Scientist: The target is the PTS EIIA type-1 domain of the glucose-specific EIIA component from Borreliella burgdorferi: DEAFAEKIVGDGIAILPTSNELLAPCDGKIGKIFKTNHAFSLETKEGVEIFVHFGINTLNLNGKGFTRVAEEGINVKQGEVIIRLDLEYLKEHSESVITPVVIAN

The starting nanobody is: QLQLVETGGGLVKPGGSLRLSCVVSGFSFSEIAQAWVRQAPGKELEWVSSIFGDGELTYYEDSVKGRFTISTDNAKNTLYLQMSSLKPEDTAVYYCARLDFTPRGRRRVHWGQGTQVTVSS

Here is the predicted structure of the unmutated complex.
């Protein structure tokens, strides 16, 4: 029953970035920033793990177009810059810049 | 079309081990996460474990922490669940699942057909 179970595996939404900055979606502590800098996790004070993944298939860019700004383990406020984006490059070289934001736990 | 096929289930005694495999084939958009979900007879689906990216983040349901290990191999074509210290309560059909998003942002969950795990003396 796939429709019933759809939310049990990472409920979330997708957003469309409009600037050269990938921001913290809420207050929390940065967990992991992936080695290719296209995705990061953030844990809220309530213990919710949020995973932000820039674009579609952007792992395949091997870090090109991404610059890490934040550090793993720091506390951030909503709107702080986590990863800087070369958005023109990313729009040209990725299938889509639509950015999933999902609950990981 | 994305297809997920689980294997590795079977009958095992309490305290035993099994390794489940999920071979993924076909077309997929942006893979965000892979997961194992189980369903015991007469019960609701229960999330077991998830893995994000190339294995950099893993999460486990409390009752399986320390006993189960989720992993991927060979460019994420195969998802594994290594189960040890198995208990009768682990008896269930185990499904692999994959979360992706389309280029336009539609969230999709893909499911396998399931593999039966039975823990019984």

Where do they meet?

Colleague: All structures and outcomes here are computed, not measured. Numbering runs sequentially along each chain, without an antibody scheme.

Binder Ile32 in CDR1, Phe52 in CDR2 and Phe101 in CDR3 cover a largely hydrophobic patch of target strands, including Phe51, Pro100 and Val102. The nanobody's framework rests against target Ala5, Ile8 and Val9, while its Arg107 hydrogen-bonds to the backbone of target Glu6, Val9 and Gly10.

Scientist: What does Y59R/T102M do?

Colleague: Predicted binding is weaker. In CDR2, Tyr59 hydrogen-bonds to target Glu49 and lies against it and Ala104. Arginine makes a salt bridge with Glu49 but loses that packing, which may matter more. CDR3 position 102 only grazes target Ile56 either way, though its effect cannot be separated.

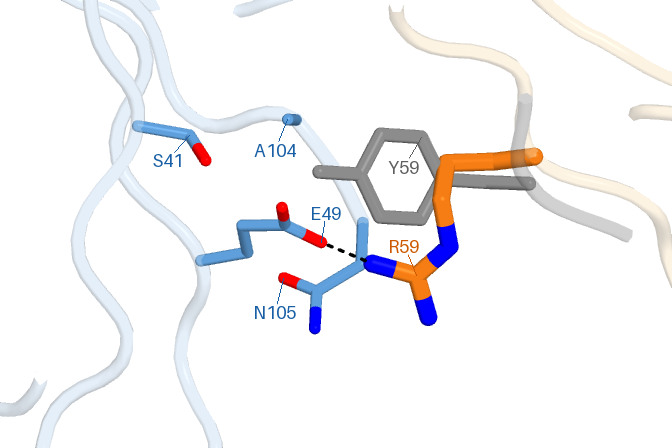
Y59R near target Glu49 and Ala104, with the old side chain gray, the new one orange and target residues blue. Each close-up shows one of several predicted models, with close polar atoms joined by dashes; the discussion ignores those that don't recur across predictions.

Scientist: How about F29T/P103N?

Colleague: The prediction is essentially unchanged. Thr29 in CDR1 gains a hydrogen bond to target Asn57, and Asn103 in CDR3 keeps proline's contacts with target Glu95 and Ser96. Binder Ile32 leaves target Phe51, possibly offsetting the gain.

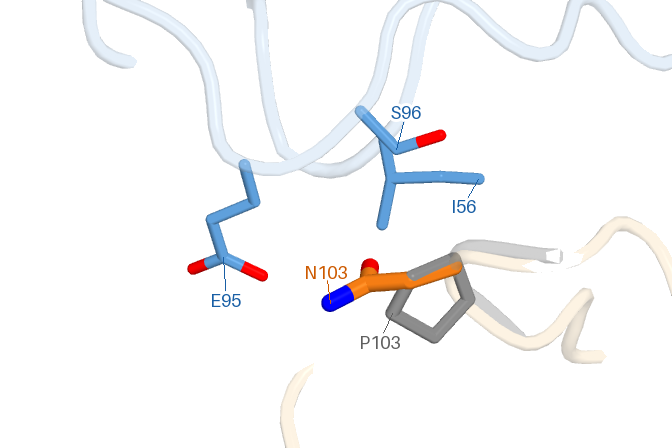
P103N beside target Ile56, Glu95 and Ser96.

Scientist: And F29S alone?

Colleague: Predicted binding stays about level. Where phenylalanine only brushes target Asn57, serine hydrogen-bonds to it, as does the backbone of binder Ser30. These bonds bring no clear benefit, so the starting design remains the current lead.

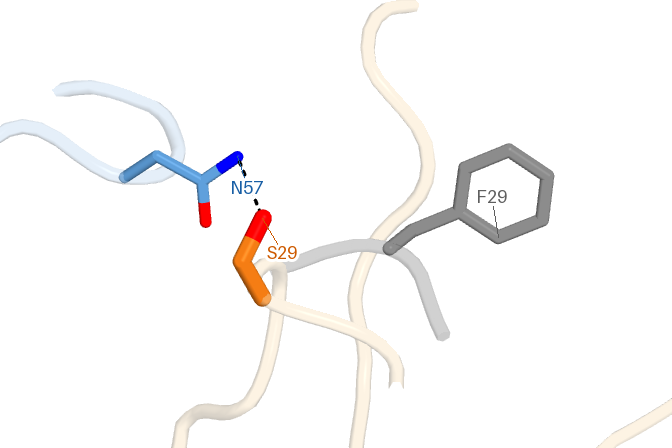
F29S near target Asn57, with the old binder overlaid on the new pose.

Scientist: What happens with E56I/R104M?

Colleague: The calculation has no real preference. Isoleucine in CDR2 lies against target Lys32 and Phe34 just as glutamate does, suggesting that the charge is dispensable. CDR3 position 104 hardly reaches target Ile98 with either side chain.

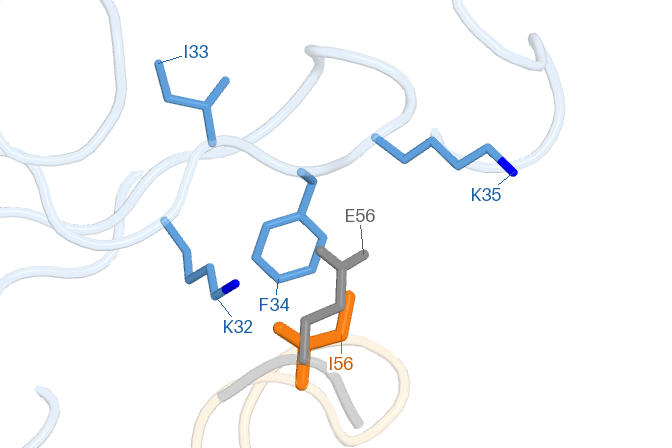
E56I beside target Lys32, Phe34 and Lys35.

Scientist: How does P103M/G105V fare?

Colleague: It is strongly disfavored by the calculation. Met103 in CDR3 meets target Ile98, giving up proline's contact with target Glu95 and its backbone hydrogen bond to Ser96. Binder Val105 finds no lasting partner, and binder Leu99 leaves target Gly10. Replacing both proline and glycine may reshape the loop.

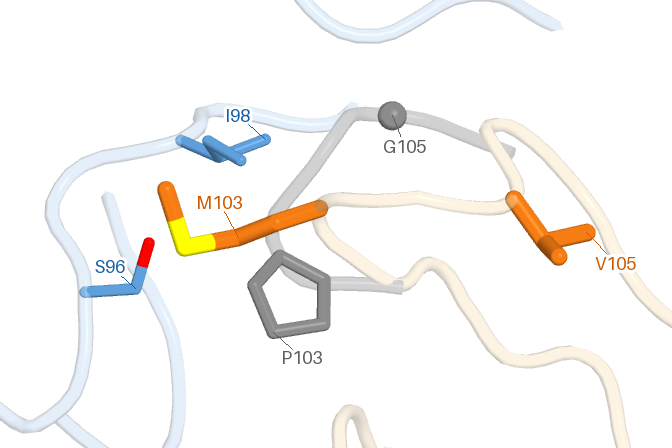
P103M/G105V near target Ser96 and Ile98, with the old binder overlaid on the new pose.

Scientist: What about A35K/G105Y?

Colleague: The modelled interface deteriorates. Lys35 in CDR1 keeps alanine's contact with target Val9 and adds a hydrogen bond to its backbone, while binder Tyr105 reaches target Leu16 and Ile98. However, framework Trp47 loses target Ile8, and binder Pro103 loses target Glu95. The extra bulk may disturb how the nanobody sits.

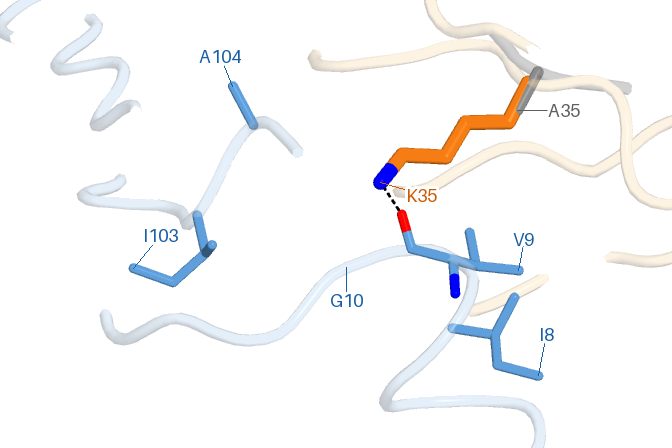
A35K beside target Ile8, Val9 and Gly10.

Scientist: And S30G?

Colleague: This variant is predicted to bind more tightly and becomes the current lead. Ser30 in CDR1 rests against target Ile56 and hydrogen-bonds to the backbone of Asn57, whereas glycine only skims both. The contacts do not explain the gain; perhaps glycine allows a more comfortable backbone conformation.

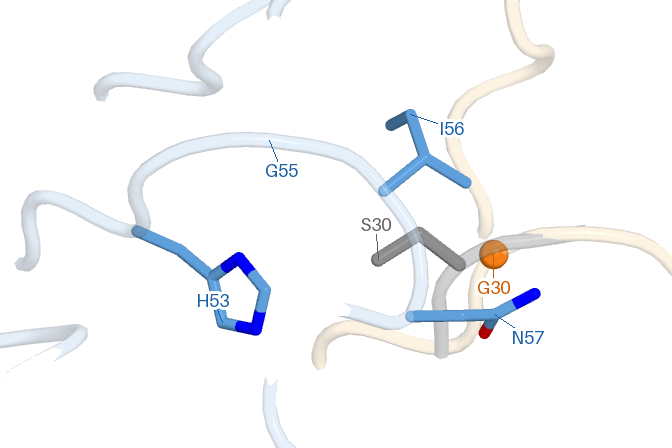
S30G near target Ile56 and Asn57.

Scientist: What does adding F29S/E31Y do?

Colleague: Predicted binding hardly moves. In CDR1, Ser29 gains hydrogen bonds to target Asn57 and Glu95, while Tyr31 stays at the margin. Binder Glu56 and Val109 lose contact with target Lys32 and Glu6, respectively. The pair is not kept.

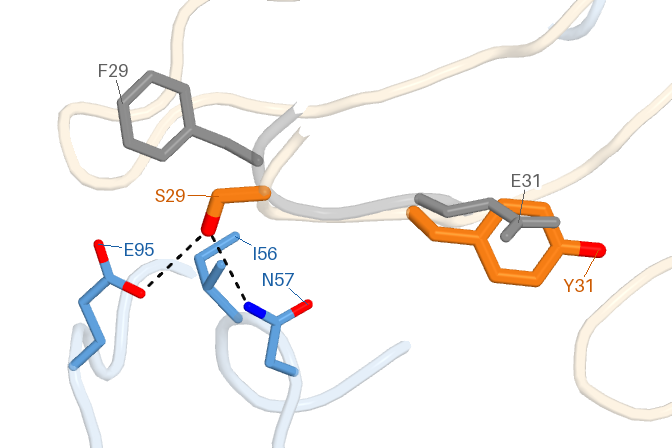
F29S/E31Y near target Ile56, Asn57 and Glu95.

Scientist: How about P103Q?

Colleague: The calculation disfavors it. Glutamine preserves the backbone hydrogen bond to target Ser96, but leans on that residue instead of Glu95. Since the earlier asparagine variant keeps the Glu95 contact and holds level, that contact may matter more than proline itself.

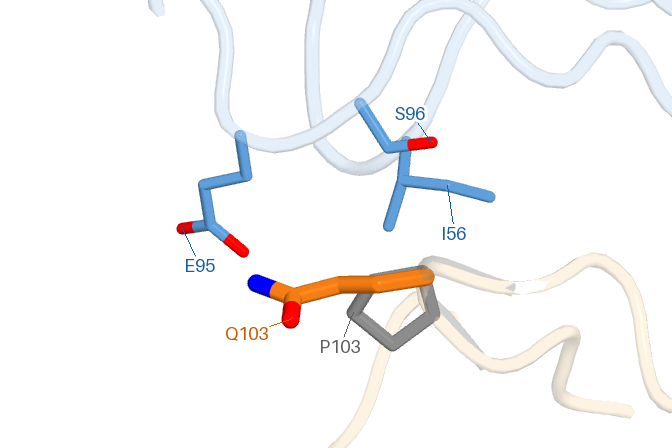
P103Q beside target Glu95 and Ser96.

Scientist: And S28T/R106T?

Colleague: It is predicted to bind more weakly. Thr28 in CDR1 scarcely reaches target Asn57, and CDR3 position 106 has no stable contact before or after. The cost may be indirect, since binder Ile32 loses target Phe51 and Pro100, and binder Ala35 loses target Val9.

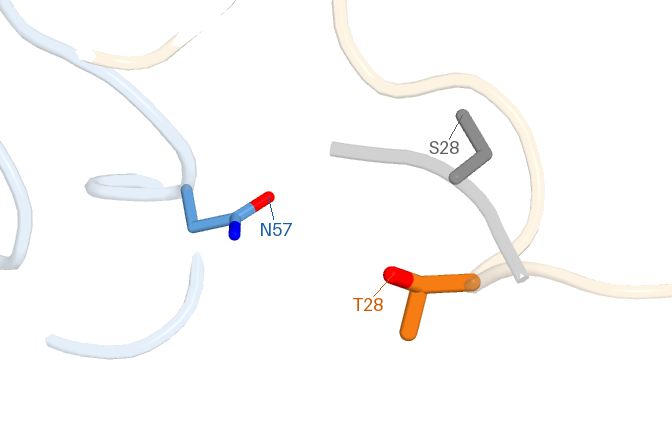
S28T near target Asn57, with the old binder overlaid on the new pose.

Scientist: What comes of F101W?

Colleague: Predicted binding is weaker. Tryptophan in CDR3 retains phenylalanine's contacts with target Ile13, Ala14, Pro100 and Val102 and adds Gly12, while binder Val109 loses target Glu6. Touching more need not mean fitting better: the larger ring may crowd this patch.

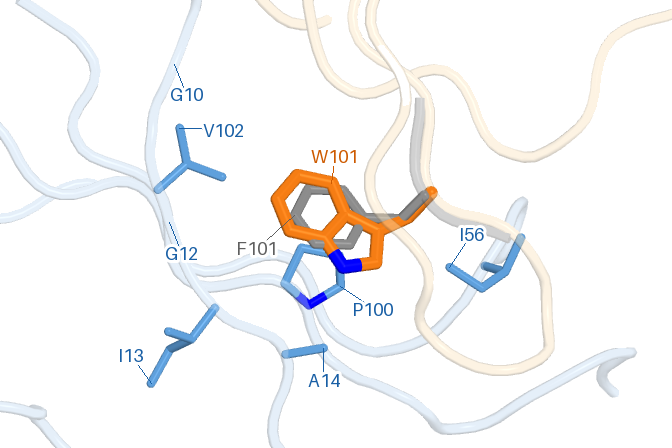
F101W among target Gly12, Ile13, Ala14, Pro100 and Val102.

Scientist: What about F52I/R107N?

Colleague: The modelled interface deteriorates sharply, and the nanobody cannot be placed reliably. In the current lead, Phe52 covers target Phe51 and Ala104, and Arg107 holds the target backbone around Val9. Losing the aromatic ring, the long hydrogen-bond donor, or both could be responsible.

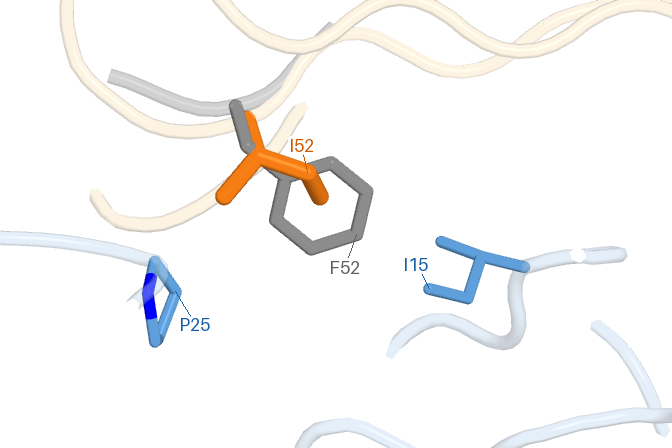
F52I with target Ile15 and Pro25, the old binder overlaid on the new pose.

Scientist: How does F29S/D100E compare?

Colleague: It is slightly favored by the calculation, and both substitutions join S30G in the current lead. Binder Ser29 and the Gly30 backbone gain hydrogen bonds to target Asn57. CDR3 position 100 has no consistent contact with either acid. Because F29S is neutral in earlier variants, serine alone cannot take the credit.

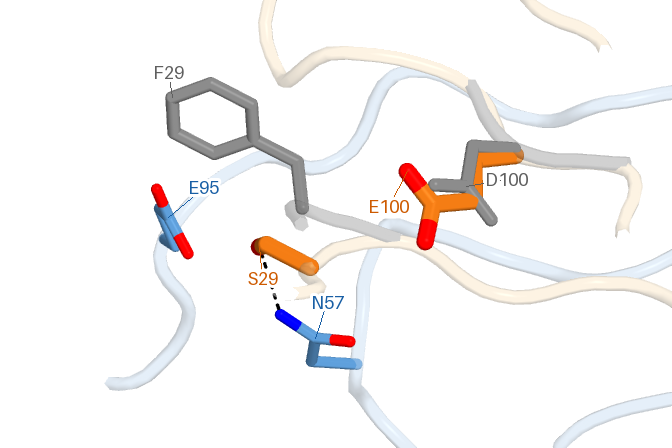
F29S/D100E with target Asn57 and Glu95.

Scientist: And G30T?

Colleague: This variant is predicted to bind more weakly. Threonine touches target Ile56 but loses glycine's backbone hydrogen bond to target Asn57. With serine also behind glycine, this turn of CDR1 seems to prefer having no side chain.

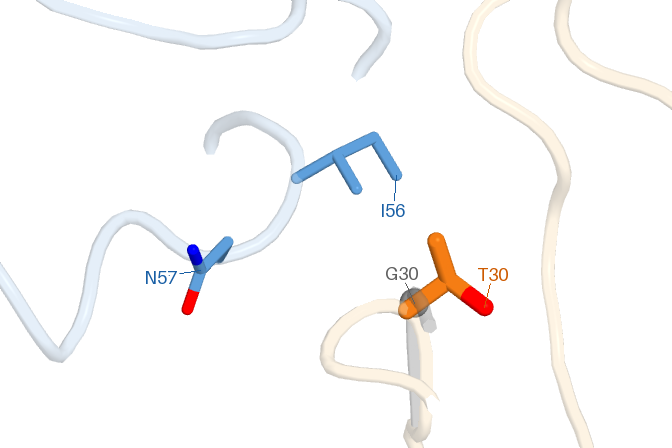
G30T beside target Ile56 and Asn57.

Scientist: What happens with G30I/R104D?

Colleague: Predicted binding is far weaker. Binder Ile30 loses the bond to target Asn57 and finds no replacement, while binder Ile32 leaves target Phe51. That fits a preference for glycine, although the charge reversal at binder position 104, still only grazing target Ile98, may contribute.

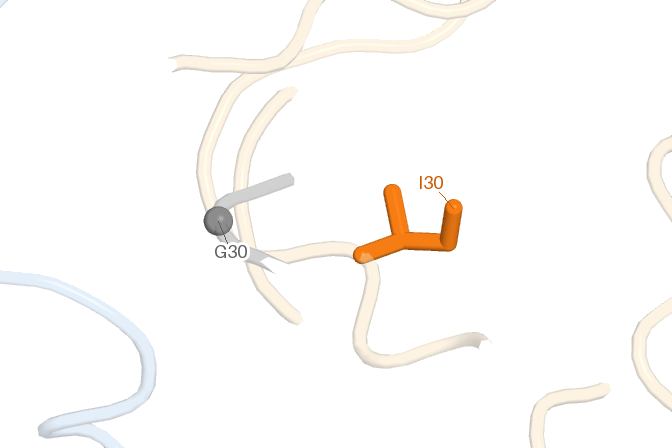
G30I, with the old binder overlaid on the new pose and no target residue close enough to draw.

Scientist: How about I32Y/G105Y?

Colleague: The calculation heavily disfavors it and gives no trustworthy placement. Binder Ile32 normally nestles against target Phe51, His53 and Pro100, where tyrosine may be too large. Binder Tyr105 also appears in an earlier disfavored pair, so either substitution could contribute.

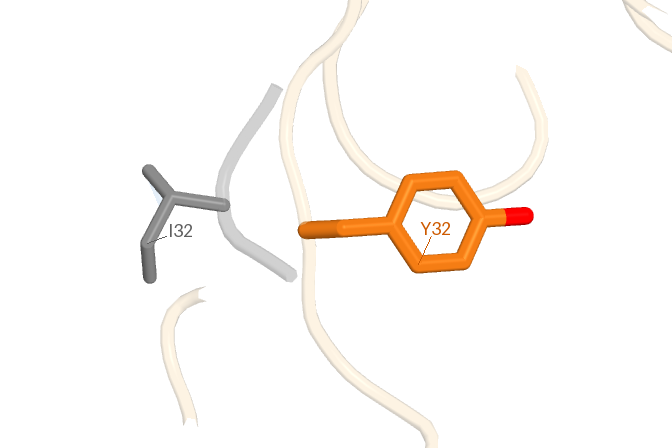
I32Y, with the old binder overlaid on the new pose and no target residue within drawing range.

Scientist: And S28T/E31Y?

Colleague: The modelled interface improves slightly, making this the current lead. In CDR1, position 28 still has no lasting contact, and position 31 still only brushes target Asn57. Binder Leu57 gains contact with target Lys32, while binder Glu56 loses a hydrogen bond to the backbone of target Lys35. These shifts do not clearly explain the gain.

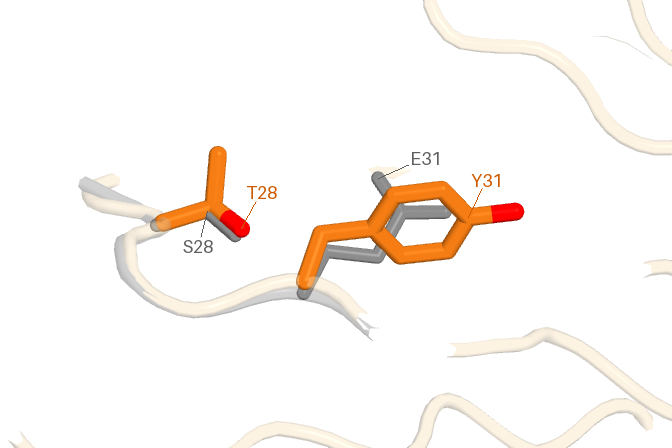
S28T/E31Y, with no target residue near enough to show.

Scientist: Which design comes out best overall?

Colleague: The one carrying S28T/F29S/S30G/E31Y/D100E. Its predicted binding is far stronger than the starting design's, and its interface is modelled with confidence: QLQLVETGGGLVKPGGSLRLSCVVSGFTSGYIAQAWVRQAPGKELEWVSSIFGDGELTYYEDSVKGRFTISTDNAKNTLYLQMSSLKPEDTAVYYCARLEFTPRGRRRVHWGQGTQVTVSS

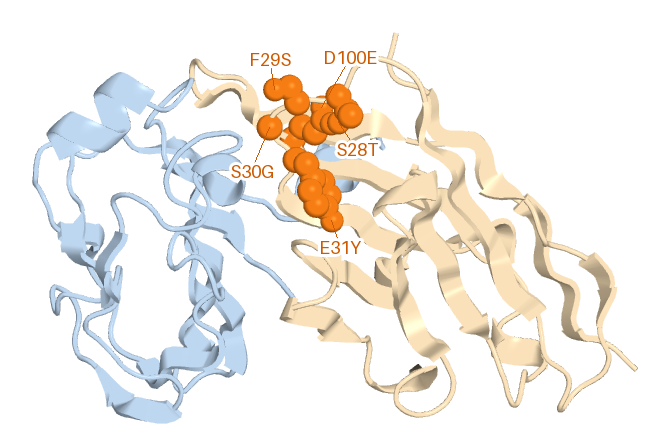
The final complex, with the target pale blue, the binder pale orange and side chains that differ from the start as orange spheres.

Scientist: So what does this target want from a binder?

Colleague: The predictions favor a closely fitted hydrophobic center, with binder Ile32, Phe52 and Phe101 over target Phe51, Pro100 and Val102. Phenylalanine is preferred to tryptophan at 101; the evidence for the other two comes from paired substitutions. Alongside, the binder's small Ala35 and nonpolar framework residues Val37, Leu45, Trp47 and Trp111 cover target Ala5, Ile8 and Val9.

Around that center, they favor keeping the binder's polar anchors: Tyr59 to target Glu49, Arg107 to the target backbone around Val9, and the Pro103 backbone to target Ser96, with the neighboring Glu95 contact intact. In CDR1, glycine at 30 is the only gain isolated to one substitution, and a small polar residue at 29 can hydrogen-bond to target Asn57.

They argue against side chains at binder position 30 and long ones at 103. Less certainly, because the substitutions come in pairs, they also discourage bulk at binder positions 32, 35 and 105. A new hydrogen bond or salt bridge is no assurance of stronger predicted binding, especially when existing packing is lost.